# Designing a minibinder against a DUF1566 domain protein

How do you cover a greasy patch that is surrounded by charges? That is the problem at this site on a DUF1566 domain-containing protein from Uliginosibacterium sp. Aromatic and aliphatic side chains lie among lysines, arginines and aspartates, so a binder has to exclude water from the hydrocarbon without leaving polar groups stranded.

Target sequence: MQSRWLVLLALIAGIGAHPAFASRYVPSADGTEVTDAQTGLIWRRCTEGMVWDGQTCTGTPLNIVHSSAEALAKREAKASKKAWRLPSIKELKSLQVPDRPGELVEPAAFPGTPEMWFWSVFIDKPGVIDAFNLYFGYHTAKLGDGRDNPYGAVRLVRSGHPTRAKRK

Starting binder, 80 residues: MKVTIPVPEPLDEDLDFDIEDLEAISDDGIPFDVYAKRDGDNVIFIIEAYDEDDDLLTTVAPTYPISEVLGRDITVELDD

Every structure and binding outcome here comes from computation, and none has been measured.

In the starting model, the binder lays its β-strands across the target's Ile89, Phe122, Phe132 and Leu143, while its charged residues reach out to the target's Lys90, Asp145, Arg147 and Arg164. Each step modifies the current lead, meaning the best design so far, and is judged against it.

## 1. Ile46 to Ser and Thr63 to Val

On the matter of changing Ile46 to Ser and Thr63 to Val, predicted binding suffers badly, and no reliable complex emerges. The binder's Ile46, on its third strand, rests against the target's Ile89, Phe122, Phe132 and Leu143, whereas its Thr63 only grazes target Ile129. A small, polar serine would leave that hydrophobic patch poorly covered. That makes it the likelier culprit, though the paired changes cannot be separated. Both are dropped.

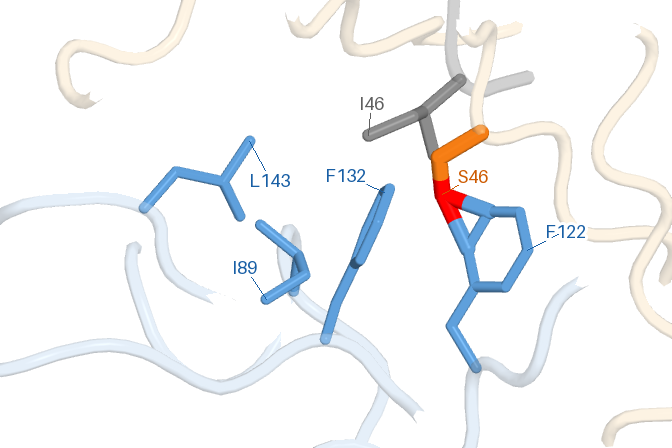
Ile46 to Ser, with the old side chain in gray, the new one in orange, and the target's Ile89, Phe122, Phe132 and Leu143 in blue. These views use one predicted model apiece and draw its polar contacts as dashes; a bond that most other predictions lack is treated as absent in the text.

## 2. Asp18 to Asn

If you change Asp18 to Asn in this binder, predicted binding to the target goes up. The aspartate, in a binder loop, has no lasting contact, while the asparagine hydrogen-bonds to target Thr140. An amide keeps roughly the same shape but sheds the charge and adds a hydrogen-bond donor, and either effect could account for the gain. Asn18 joins the current lead.

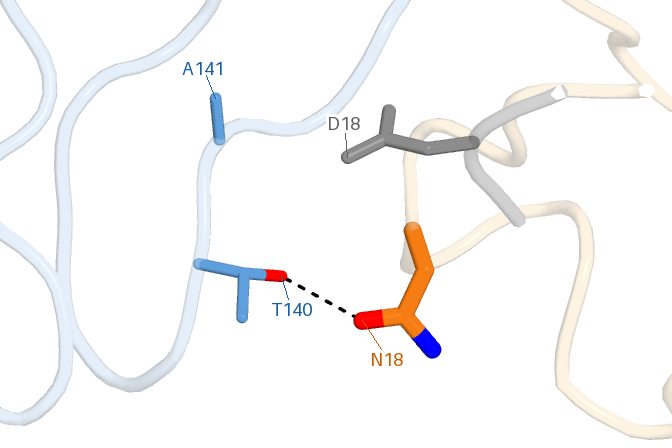
Asp18 to Asn beside the target's Thr140 and Ala141, with the old binder superimposed on the new pose.

## 3. Ala49 to Met

In simulations of the complex, the Ala49 to Met variant is predicted to bind about as favorably as the current lead. Neither side chain makes steady contact with the target. Strand residues alternate direction, so with the binder's Glu48 and Tyr50 facing the target, position 49 presumably faces away. A salt bridge appears between binder Glu52 and target Arg164 without a noticeable benefit, and Ala49 stays.

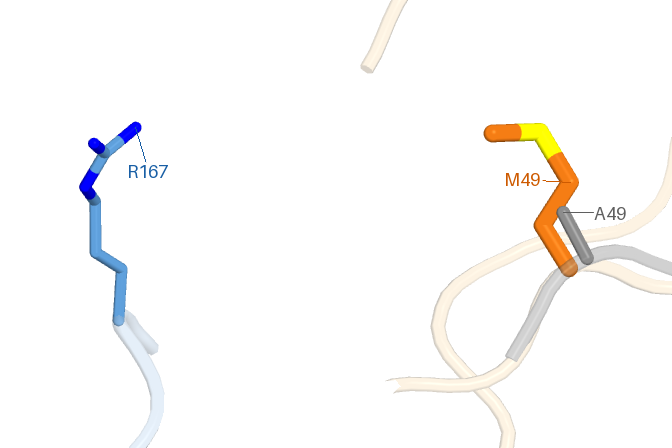
Ala49 to Met, shown with the target's Arg167.

## 4. Asp33 to His and Lys37 to Tyr

With Asp33 changed to His and Lys37 to Tyr, predicted binding suffers severely, and the binder has no dependable placement. Both original residues sit on its second strand. Asp33 pairs with target Lys90, and Lys37 lies along target Leu143 and Gly144 to pair with Asp145. Histidine and tyrosine cannot reproduce those salt bridges, and both add rigid bulk. Either change could do the damage, and neither is kept.

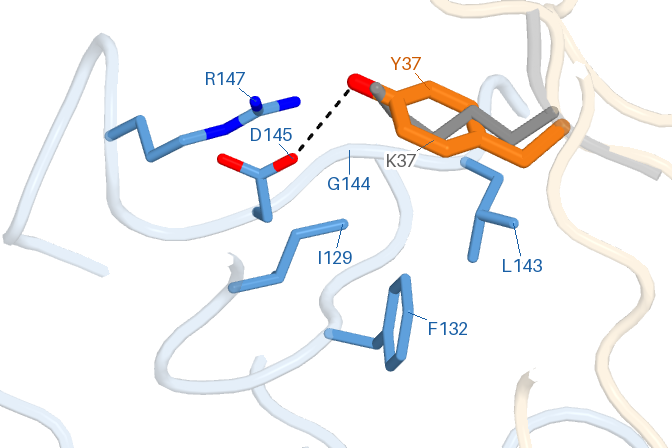
Lys37 to Tyr among the target's Ile129, Phe132, Leu143, Gly144, Asp145 and Arg147.

## 5. Glu48 to Tyr

Change Glu48 to Tyr, and predicted binding goes down sharply, leaving no credible pose. This third-strand glutamate sits against the target's Ser88 and Ile89 and hydrogen-bonds to the backbone of Ile89 and Lys90, both in a helix. A carboxylate is well suited to accepting bonds from exposed backbone NH groups. Tyrosine probably can neither match that geometry nor fit its ring into the space, so Glu48 remains.

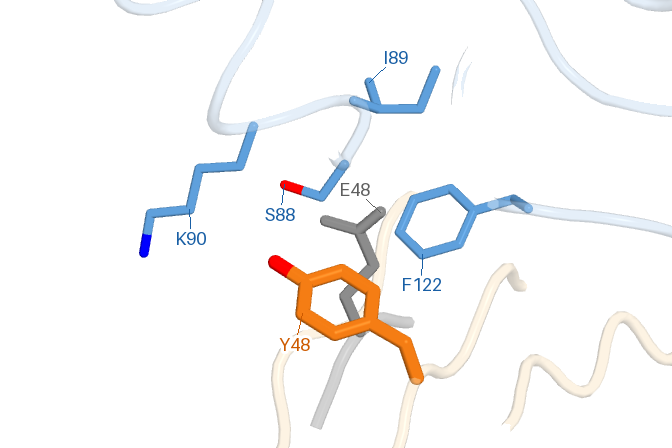
Glu48 to Tyr next to the target's Ser88, Ile89, Lys90 and Phe122.

## 6. Ile46 to Leu

The Ile46 to Leu variant is predicted to bind more favorably than the current lead. In that lead, isoleucine touches the target's Ile89, Phe132 and Leu143, and leucine keeps these while also reaching Phe122. The two are isomers, but leucine branches farther from the backbone, which plausibly fits the patch better. Isoleucine did reach Phe122 in the starting model, so the advantage may lie in how snugly the side chain settles. Leu46 is carried forward.

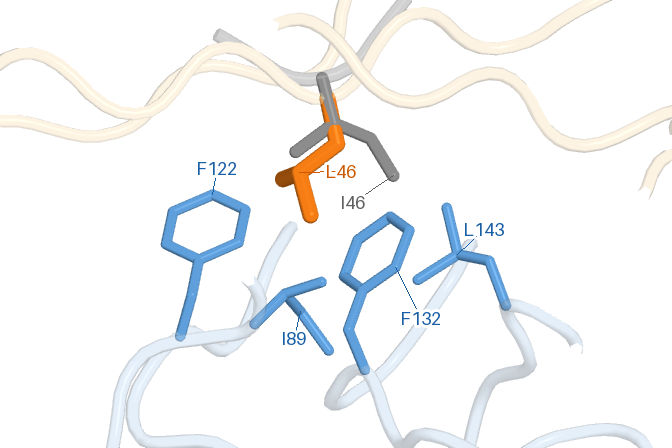
Ile46 to Leu against the target's Ile89, Phe122, Phe132 and Leu143.

## 7. Leu46 to Tyr

As for Leu46 to Tyr, predicted binding suffers heavily, and the complex no longer takes a trustworthy shape. Leucine nestles among the target's Ile89, Phe122, Phe132 and Leu143. An aromatic ring might seem a natural partner for the phenylalanines, but tyrosine is longer, stiffer and tipped with a hydroxyl. The likely trouble is crowding, or burial of that hydroxyl without a partner. The lead keeps Leu46.

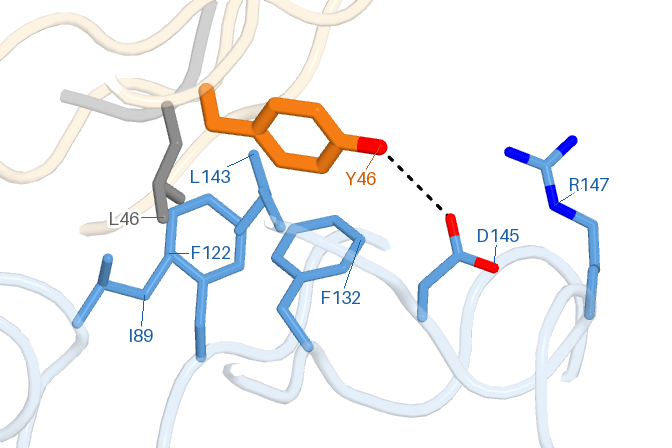
Leu46 to Tyr with the target's Ile89, Phe122, Phe132, Leu143, Asp145 and Arg147.

## 8. Asp53 to Lys

If you change Asp53 to Lys, predicted binding stays roughly put. In the current lead, this loop aspartate only brushes the target's His161 and Arg164. With lysine, the pose shifts and a backbone hydrogen bond forms to Arg164. Tolerating a charge reversal next to arginine suggests that this edge of the interface is loose enough to rearrange. The change is not adopted.

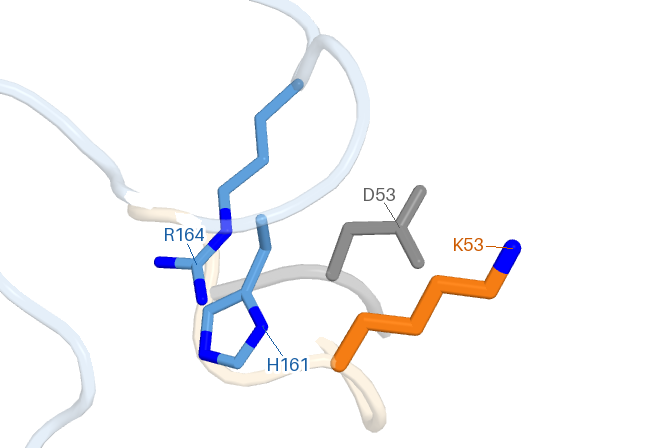
Asp53 to Lys near the target's His161 and Arg164.

## 9. Asn18 to Phe

In simulations, the Asn18 to Phe variant is expected to bind about as well as the current lead. By now the binder's asparagine merely skims target Ala141 and Lys142, and its Thr140 hydrogen bond is no longer evident. Phenylalanine lies against Ala141, Lys142 and Leu143, yet the added contact brings no clear gain, perhaps because this loop is too exposed or mobile to profit from it. Asn18 stays.

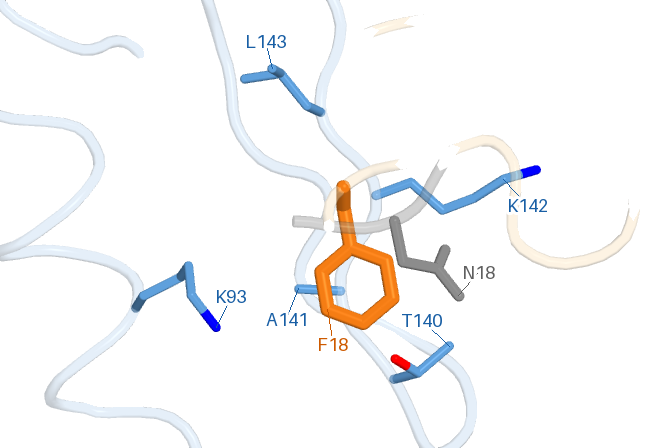
Asn18 to Phe alongside the target's Lys93, Thr140, Ala141, Lys142 and Leu143.

## 10. Lys37 to Gln

When it comes to Lys37 to Gln, predicted binding suffers. Glutamine still touches target Leu143 and hydrogen-bonds to its backbone, but it gives up the Gly144 contact and the salt bridge to Asp145. Elsewhere, binder Leu56 meets target Ile123 and binder Thr58 bonds to target Asp124, without making up the difference. The lysine's salt bridge seems to outweigh any repulsion from nearby target Arg147, and Lys37 is retained.

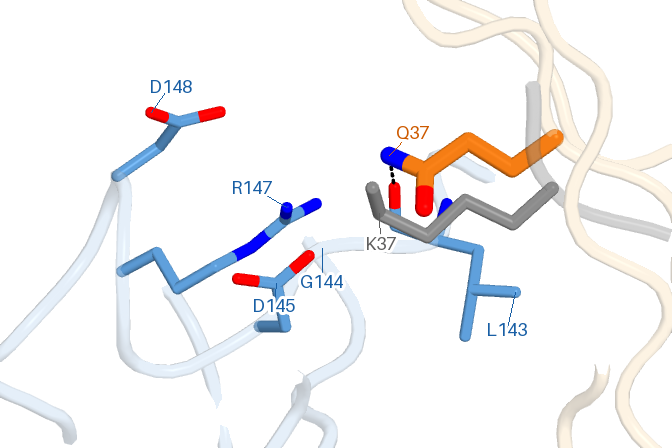
Lys37 to Gln beside the target's Leu143, Gly144, Asp145, Arg147 and Asp148.

## 11. Ile19 to Ser and Glu48 to Trp

If you change Ile19 to Ser and Glu48 to Trp, predicted binding goes far down, with no convincing docked arrangement. The binder's Ile19, in a loop, has no steady target contact at this stage, while Glu48 holds the backbone of target Ile89 and Lys90. Tryptophan would replace that carboxylate with a large ring system, echoing step 5, although the serine may contribute too. Both changes are discarded.

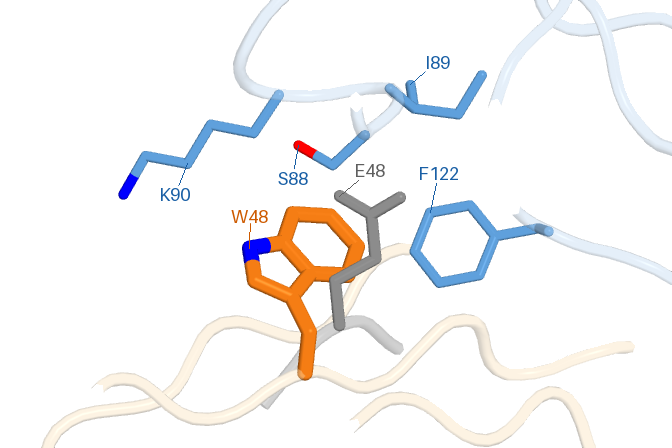
Glu48 to Trp with the target's Ser88, Ile89, Lys90 and Phe122.

## 12. Asn18 to Gln

The Asn18 to Gln variant is computed to bind about as favorably as the current lead. Asparagine lightly touches target Ala141 and Lys142, and the longer amide adds only a glancing contact with Thr140. Since Asn, Phe and Gln perform alike, the gain in step 2 may owe more to removing aspartate's charge than to a particular hydrogen bond. Asn18 is kept.

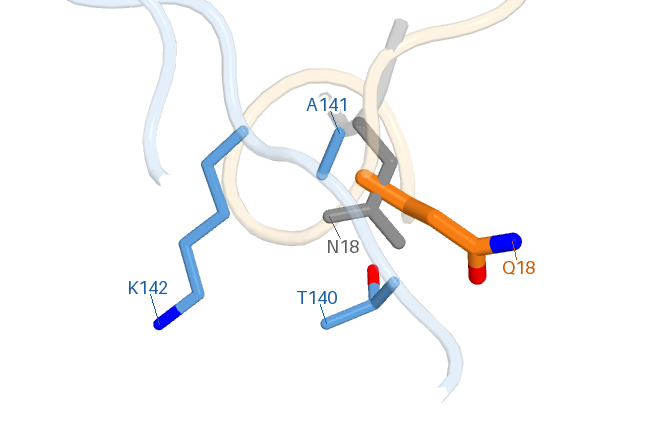
Asn18 to Gln near the target's Thr140, Ala141 and Lys142.

## 13. Lys37 to Leu

On the matter of Lys37 to Leu, predicted binding suffers. Leucine rests on the target's Phe132 and Leu143 but loses Gly144 and cannot pair with Asp145. The binder's Leu46 also loses touch with target Leu143, while its Leu56 and Thr59 pick up contacts with target Ile123. A polar and a hydrophobic replacement have now both fallen short, which points to lysine's charge and reach as the useful features. Lys37 remains.

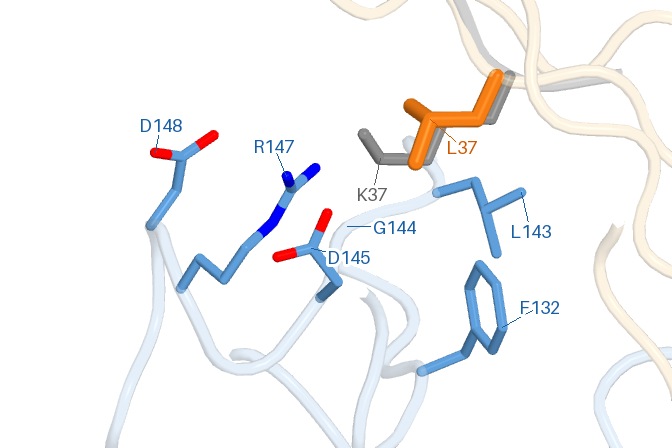
Lys37 to Leu among the target's Phe132, Leu143, Gly144, Asp145, Arg147 and Asp148.

## 14. Leu46 to Met and Glu48 to Lys

Change Leu46 to Met and Glu48 to Lys, and predicted binding drops steeply, with no reliable pose to inspect. Methionine could in principle cover the hydrophobic patch that leucine occupies. Lysine, however, cannot accept glutamate's hydrogen bonds from the target backbone, and it brings a positive charge toward target Lys90. That makes it the stronger suspect, but methionine is not tested alone. Neither change is kept.

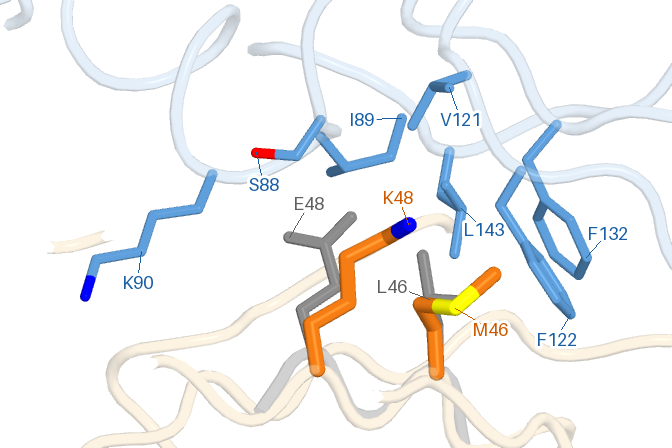
Leu46 to Met and Glu48 to Lys superimposed on the earlier design's pose, with the target's Ser88, Ile89, Lys90, Val121, Phe122, Phe132 and Leu143.

## 15. Pro31 to Glu

In simulations with the target, the Pro31 to Glu variant is predicted to bind more favorably than the current lead. Proline, on the binder's second strand, makes no lasting contact, whereas glutamate forms a salt bridge with target Lys90. Binder Asp53 also gains one with target Arg167. Better charge matching is the obvious reading, though replacing proline also restores a backbone NH and may steady the strand. Glu31 enters the lead.

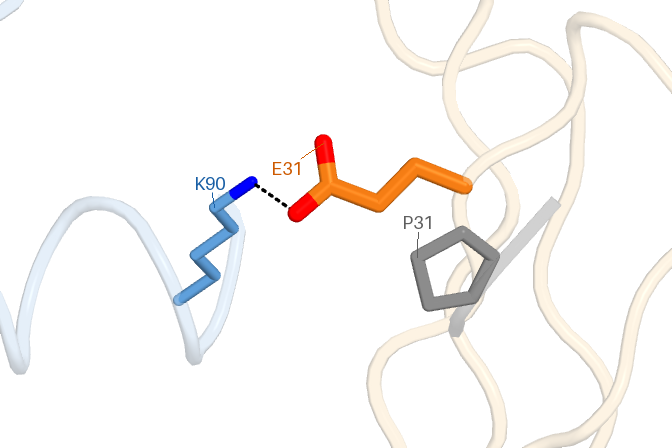
Pro31 to Glu by the target's Lys90, with the old binder superimposed on the new pose.

## 16. Glu9 to Asp and Asp53 to Met

With Glu9 changed to Asp and Asp53 to Met, predicted binding improves. Binder position 9 lies in a loop and has no steady target contact in either form. Position 53 trades its salt bridge with target Arg167 for packing against His161. A flexible methionine against a histidine ring could be worth more than an exposed ion pair, but the credit cannot be assigned to either change alone. Both are carried forward.

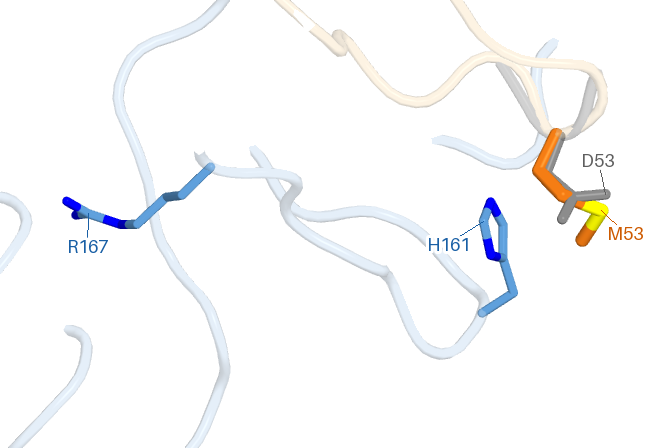
Asp53 to Met with the target's His161 and Arg167.

## What this target wants from a binder

The best design comes from step 16 and differs from the start by Asp9, Asn18, Glu31, Leu46 and Met53. Its predicted binding is far better than the starting binder's, and its interface is modelled with confidence.

Final binder: MKVTIPVPDPLDEDLDFNIEDLEAISDDGIEFDVYAKRDGDNVIFLIEAYDEMDDLLTTVAPTYPISEVLGRDITVELDD

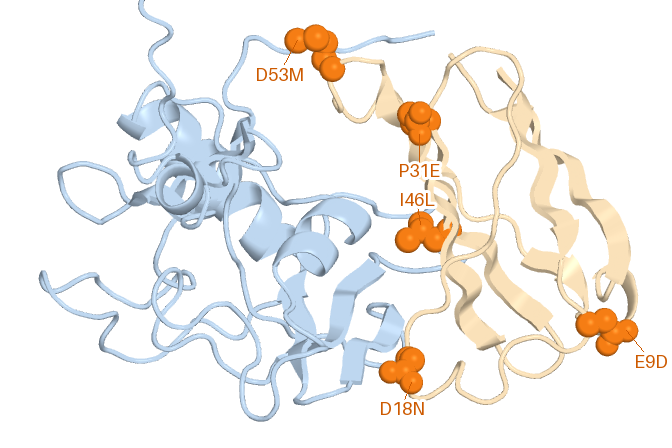
The whole final complex, with the target in pale blue, the binder in pale orange, and side chains that differ from the start as orange spheres.

The predictions favor a medium-sized aliphatic side chain at binder position 46, with leucine the best of those tried, covering the target's Ile89, Phe122, Phe132 and Leu143. They also favor glutamate at 48, bonded to the backbone of target Ile89 and Lys90, and lysine at 37, reaching target Asp145.

Around these, binder Tyr35, Ile44, Thr59 and Ala61 extend the packing, and Ile19 now lies against target Lys93, Ala141 and Leu143. Binder Asp21, Asp33 and Asp39 pair with target Lys93, Lys90 and Arg147, respectively. These are features of the final model, and none is tested on its own.

At the edges, the predictions favor an uncharged residue over aspartate at 18 and glutamate over proline at 31, although neither shows a steady contact in the final model. Positions 49 and 53 appear tolerant.

The predictions argue against tyrosine at 46 or 48 and against neutral replacements for Lys37. Serine at 46 and tryptophan or lysine at 48 are suspect too, though each is seen only alongside another change.